How can a small binder satisfy a surface where positive charges, negative charges and oily side chains lie close together? That is the problem posed by this site, formed mostly by helices and strands of a NIPSNAP domain-containing protein from Alphaproteobacteria.

Target sequence: MIIDHRTYTVRHGHMKQYLEQFERVALPIQLRHLGKFIGSFVSDIGPQNQVVHIWAYDDITDRETRRANMAADPEWQAFLTLNAGSFVAQENKILKPTTFTKL

Starting nanobody (VHH): DVQLVESGGGLVQPGGSLRLSCAASGFTFSDYIMGWFRQAPGKEREFIGAIYVFSGRTFYAVSVKGRFTISRDNSKNTLYLQMNSLRPEDTAVYYCAAARNEEALLLGLGYWGQGTLVTVSS

Predicted starting complex, target first:
Amino acid sequence: MIIDHRTYTVRHGHMKQYLEQFERVALPIQLRHLGKFIGSFVSDIGPQNQVVHIWAYDDITDRETRRANMAADPEWQAFLTLNAGSFVAQENKILKPTTFTKL
Amino acid sequence: DVQLVESGGGLVQPGGSLRLSCAASGFTFSDYIMGWFRQAPGKEREFIGAIYVFSGRTFYAVSVKGRFTISRDNSKNTLYLQMNSLRPEDTAVYYCAAARNEEALLLGLGYWGQGTLVTVSS
Repeated sequence: MIIDHRTYTVRHGHMKQYLEQFERVALPIQLRHLGKFIGSFVSDIGPQNQVVHIWAYDDITDRETRRANMAADPEWQAFLTLNAGSFVAQENKILKPTTFTKL
Repeated sequence: DVQLVESGGGLVQPGGSLRLSCAASGFTFSDYIMGWFRQAPGKEREFIGAIYVFSGRTFYAVSVKGRFTISRDNSKNTLYLQMNSLRPEDTAVYYCAAARNEEALLLGLGYWGQGTLVTVSS
């Protein structure tokens, strides 16, 4: 099992719109294609305008296959157009769960 | 310094074929997802396709699916685009790009080349 920890810096003033569009449009598409949705979190204190989306996969090949299938989906391509300009930065880390992590 | 240098552009007849190359340096090529984009005069930049790091899986825009093939050679730090059955609407400047993952690539948050011109005309 691997964890894809994705951090997005959203353009200032755009977080509310982004979260509404993500929940309504993006998340249903991602749930059809991606692995296990662990959660999504916004910065409250610390670096501002950040959202974290966390997904689990069987391994790196599983992640690549599922994300490639999503990237080929016309509905996902339409969401990327709708979301254009919302992000100013993106970062991800591929993590392994610790032995004491329950997912 | 990161560099992506496209080559292989030129003039080709409709129905013809062309192979583009993108030479990469300044980063660990085998760790990056690589992709191709194009921009026709007066139009927005269009995603063409990408190739993943570990699986070698590819995905393409609908407009080029079945005609274009992306490959990579990690020993030469080179990305390729084989273009077949070319049409006048494929006329554009073609860019290669590199990113840490496919979403960063699609969002334009990676490294970019300078482009190479492909003209499809009689």

The binder's CDR2 loop meets the target helix around E64, while CDR3 reaches target R6, R63, R67, L80 and F87. Numbering is sequential along each chain, with no antibody scheme. All structures here are computed, so read every effect on binding as a prediction rather than a measurement.

## Mutant 1: S55G

Q: What does S55G in CDR2 do to the starting design?

A: Predicted binding is reduced. Serine hydrogen-bonds to target E64 through both side chain and backbone. The glycine mutant cannot be placed reliably, so loss of the hydroxyl is only a plausible cause.

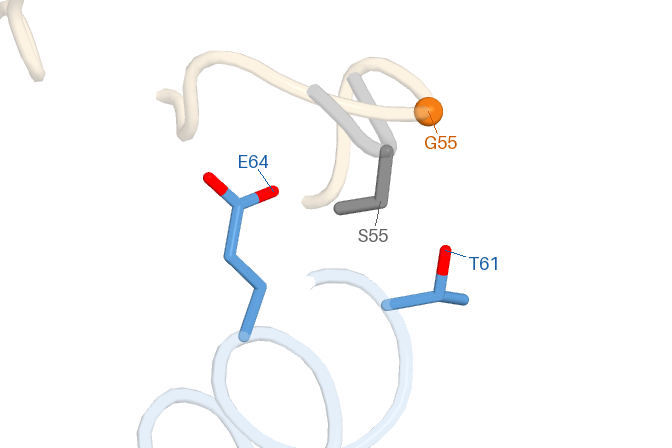
S55G, with the old side chain in gray, the new residue in orange, and target T61 and E64 in blue. In every panel, a dashed line is a polar contact in that particular model; the text goes by what most predictions agree on, which may be fewer bonds.

## Mutant 2: V53G

Q: How does V53G, in the same loop, fare?

A: Predicted binding is essentially unchanged. Glycine only grazes target E64, and the backbone hydrogen bonds to it from binder positions 53 and 54 disappear. The contacts do not explain this tolerance. Valine stays.

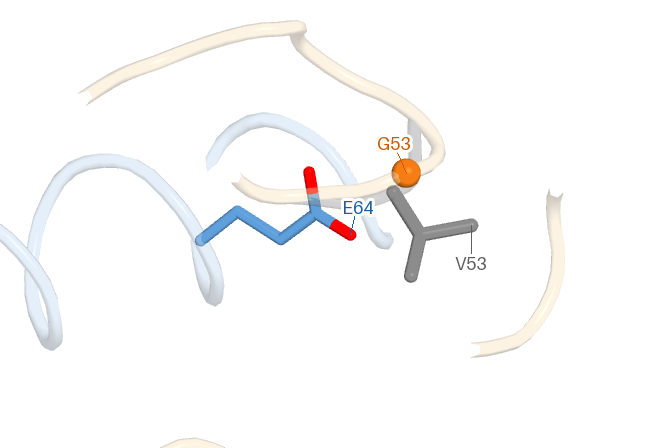
V53G beside target E64.

## Mutant 3: R57N

Q: What follows when R57N removes a CDR2 charge?

A: Predicted affinity holds about level, and the change is set aside. Arginine lies against target A68 and hydrogen-bonds to N69; the asparagine model is too uncertain to show what replaces this.

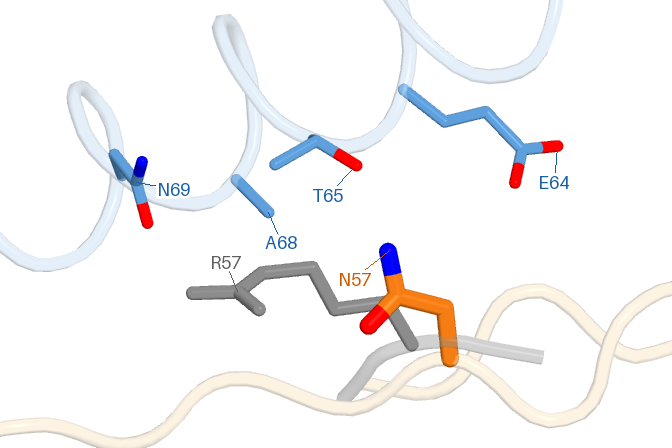
R57N near target E64, T65, A68 and N69.

## Mutant 4: F54Y

Q: Does adding a hydroxyl to CDR2 with F54Y matter?

A: Predicted binding stays much the same. Either ring rests on target I60 and E64 and keeps the backbone hydrogen bond to E64. Phenylalanine remains.

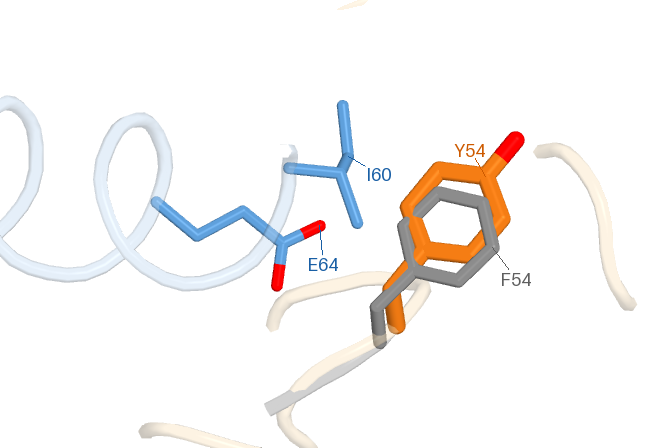
F54Y with target I60 and E64.

## Mutant 5: Y52E

Q: What if Y52E trades a CDR2 ring for an acid?

A: Predicted affinity is about unchanged. Tyrosine touches target E64, R67 and A68 and hydrogen-bonds to the A68 backbone. Glutamate touches only E64, a like charge. New contacts from binder L106 and L107 may compensate. The change is not kept.

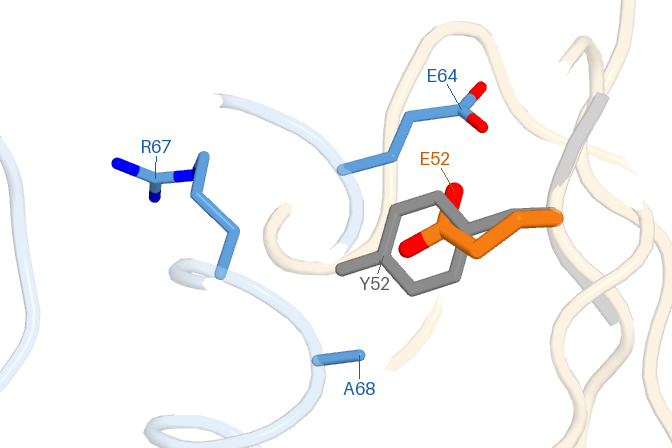
Y52E among target E64, R67 and A68.

## Mutant 6: E102Q

Q: How does neutralizing a CDR3 acid with E102Q turn out?

A: Predicted affinity falls. Glutamate forms salt bridges with target R63 and R67, which an amide cannot do. That likely explains the drop, although the mutant's placement is uncertain.

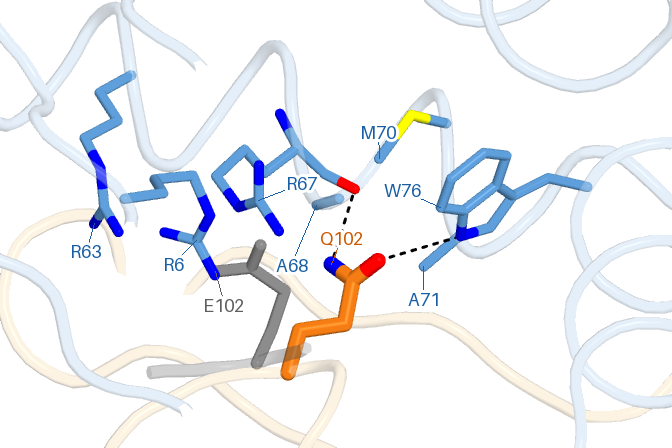
E102Q with target residues including R6, R63 and R67.

## Mutant 7: L107M

Q: What comes of L107M in CDR3?

A: There is no clear shift in predicted binding. Methionine keeps leucine's contact with target F87 and also reaches Q90, suggesting that either oily side chain serves. The start is still the best design so far.

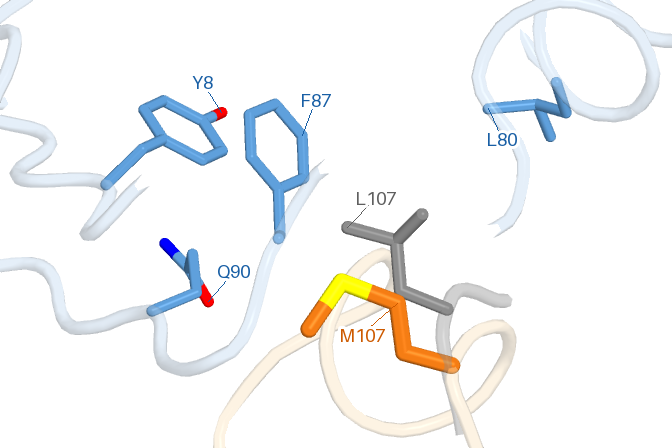
L107M near target Y8, L80, F87 and Q90.

## Mutant 8: N101D

Q: What happens when N101D adds an acid to CDR3?

A: Predicted affinity rises, and the change is carried forward. Asparagine hydrogen-bonds to target Q90 and N92, whereas aspartate forms salt bridges with target R6 and R63. Nearly the same shape now carries a charge, which probably suits this arginine cluster better.

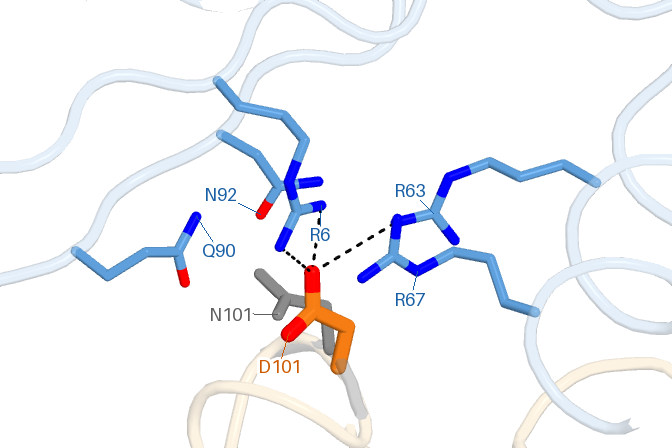
N101D with target R6, R63, R67, Q90 and N92.

## Mutant 9: E102D

Q: With D101 in place, what does shortening its neighbor through E102D do?

A: Predicted binding is improved, making N101D + E102D the best design so far. Both acids contact target R67 and pair with its charge. The gain may arise elsewhere: binder Y52, S55 and D101 now settle against target R67, E64 and N92, respectively.

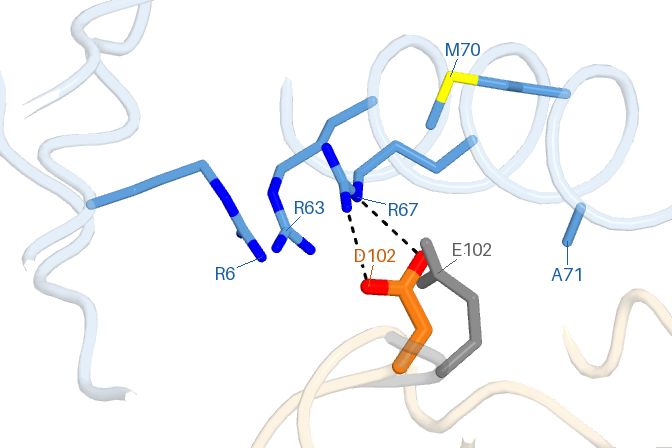
E102D with target R67 and nearby R6 and R63.

## Mutant 10: A104L

Q: How does the design respond to A104L in CDR3?

A: Predicted affinity increases, and leucine is kept. Alanine scarcely reaches target Q90, while leucine sits against it. Binder E103 also gains contact with target W76, and binder L107 with target L80. A better-filled interface seems to outweigh contacts lost elsewhere.

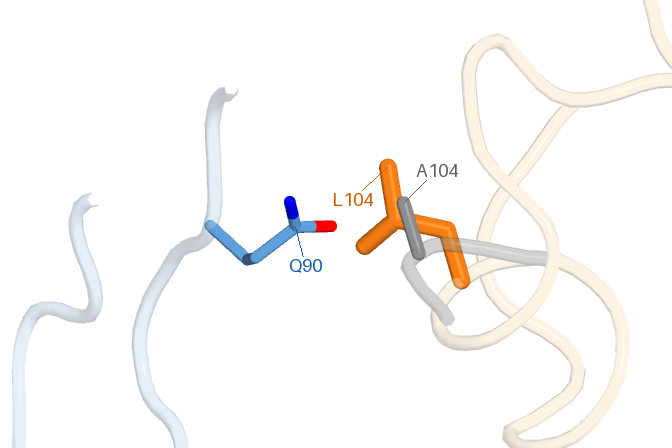
A104L beside target Q90.

## Mutant 11: E103W

Q: What if E103W puts a large aromatic ring into CDR3?

A: Predicted affinity decreases, so E103 stays. Glutamate forms salt bridges with target R6 and R67 and a hydrogen bond with Y8. Tryptophan still touches target Y8, W76 and L80 and adds F87 and Q90, but this apparently cannot repay the lost polar bonds. Binder L104 also loses target Q90.

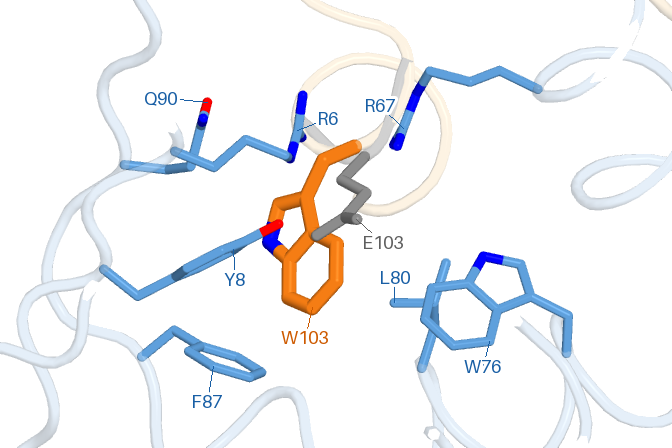
E103W among target R6, Y8, R67, W76, L80, F87 and Q90.

## Mutant 12: F54K

Q: What is the effect of F54K, a positive charge in CDR2?

A: Predicted binding is greatly reduced. Phenylalanine covers target I60 and E64, whereas lysine finds no lasting partner, and binder Y52 and V53 lose hydrogen bonds. The ring, which is retained, probably helps seat the whole loop.

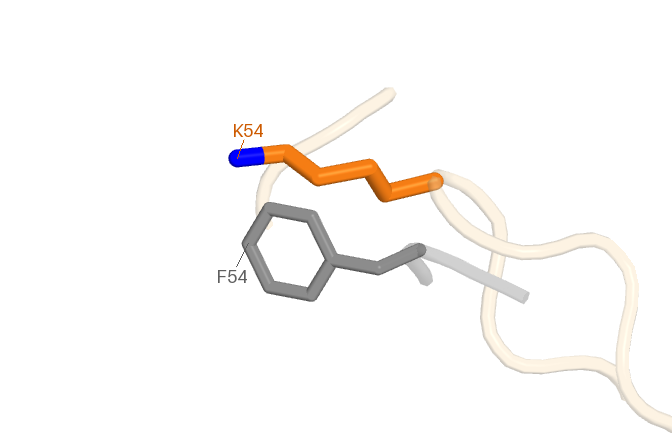
F54K, with the old binder overlaid on the new pose and no target residue near enough to draw.

## Mutant 13: S55T

Q: Does the extra methyl of S55T make a difference in CDR2?

A: Predicted affinity falls, so serine remains. Threonine keeps the side-chain hydrogen bond to target E64 but loses the backbone one, and binder Y52 and V53 lose hydrogen bonds too. Branching may nudge the loop out of position.

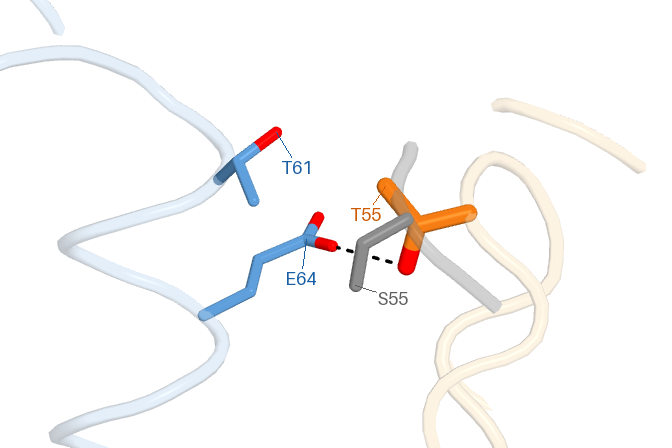
S55T with target T61 and E64.

## Mutant 14: R57A

Q: Where does trimming CDR2 with R57A lead?

A: Predicted binding is improved, and the change joins the best design so far. Arginine's contacts with target T65, A68 and N69 give way to alanine resting on E64. Binder S55 also closes against target E64, while binder L104 and L109 reach target F87. A small residue may let both loops settle more favorably, despite some lost CDR3 contacts.

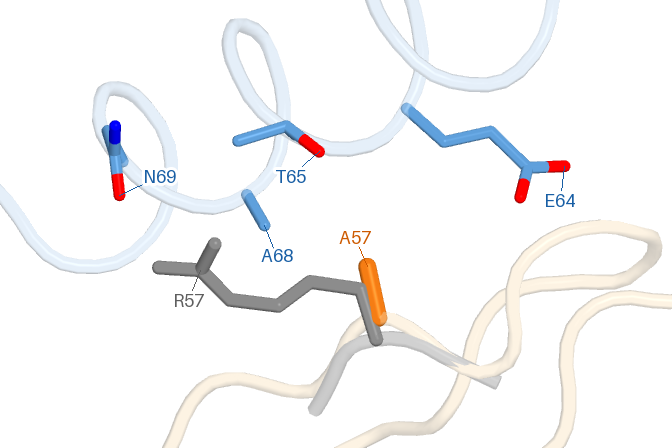
R57A near target E64, T65, A68 and N69.

## Mutant 15: F54Y with A57

Q: How does F54Y behave in this newer background?

A: Predicted binding is again about unchanged. Contacts with target I60 and E64 persist, and the hydroxyl finds no evident partner. F54 stays.

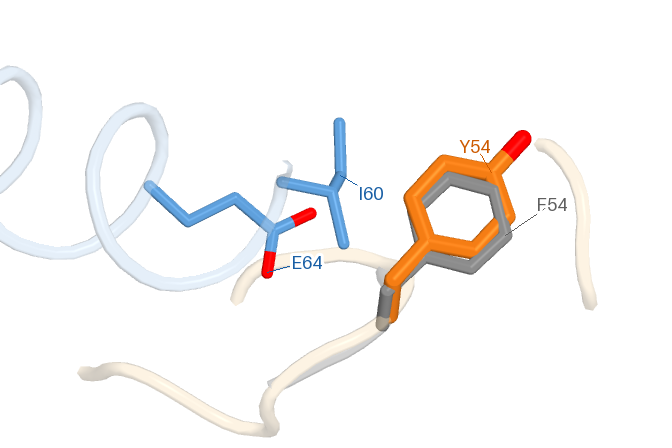
F54Y beside target I60 and E64.

## Mutant 16: Y52R

Q: What results from Y52R in CDR2?

A: Predicted affinity falls sharply, and tyrosine is kept. Arginine forms a salt bridge with target E64 but approaches positive R63 and gives up tyrosine's hydrogen bonds to the target backbone at R67 and A68. Binder V53 and F54 also lose contacts. Since glutamate is tolerated here in the starting design, repulsion and loop displacement are likelier causes than loss of the ring alone.

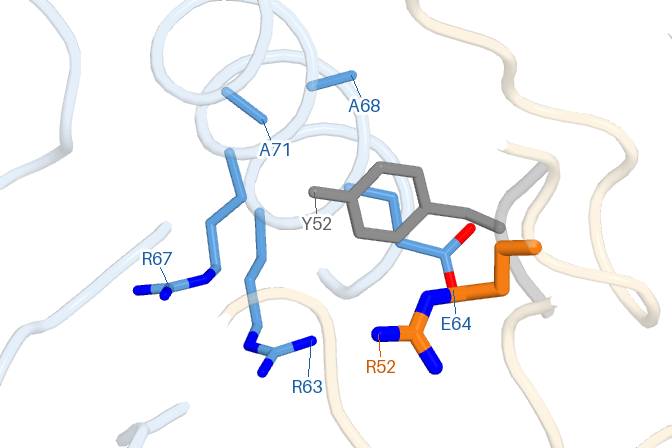
Y52R among target R63, E64, R67, A68 and A71.

## Mutant 17: A57K

Q: What does A57K do in CDR2?

A: Predicted affinity decreases, so alanine stays. Lysine touches target T65 instead of E64, binder Y52 loses its hydrogen bonds to the target backbone, and binder S55 leaves target T61. Like arginine, this long, positive side chain seems to seat the loop less well.

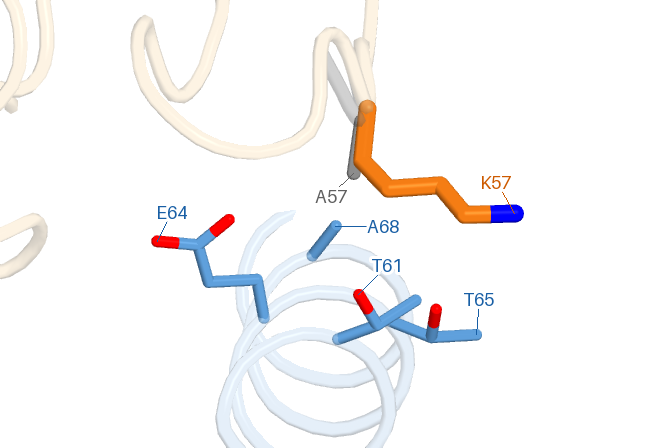
A57K with target T61, E64, T65 and A68.

## What this target wants

The best design overall is N101D + E102D + A104L + R57A. Its predicted binding is greatly improved over the start, and its interface is modeled with confidence.

Final sequence: DVQLVESGGGLVQPGGSLRLSCAASGFTFSDYIMGWFRQAPGKEREFIGAIYVFSGATFYAVSVKGRFTISRDNSKNTLYLQMNSLRPEDTAVYYCAAARDDELLLLGLGYWGQGTLVTVSS

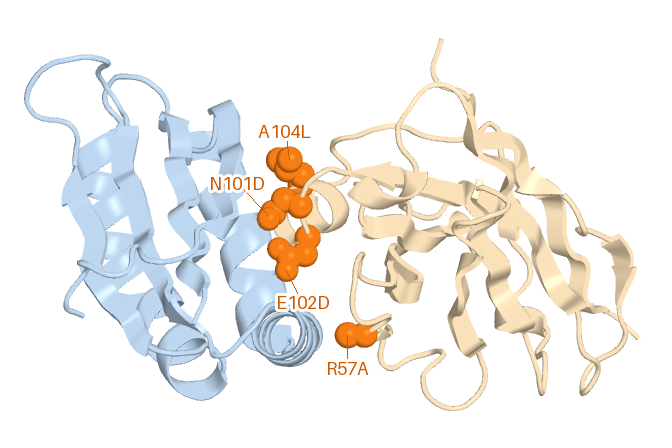
The final complex, with the target pale blue, the binder pale orange, and side chains that differ from the start as orange spheres.

In CDR3, the predictions favor acids facing target R6, R63 and R67: aspartate at binder positions 101 and 102, and glutamate at 103. Beside these, they favor oily side chains, with binder leucines 104, 106, 107 and 109 covering the patch around target L80 and F87.

In CDR2, they favor a close fit around target E64, with an aromatic ring at binder position 54, serine at 55 and alanine at 57. Binder Y52 and F59 line the same helix, though position 52 also tolerates glutamate in the starting design.

The predictions argue against positive side chains at binder positions 52, 54 and 57, glycine or threonine at 55, and giving up the acids at 102 and 103, even in exchange for broader contact.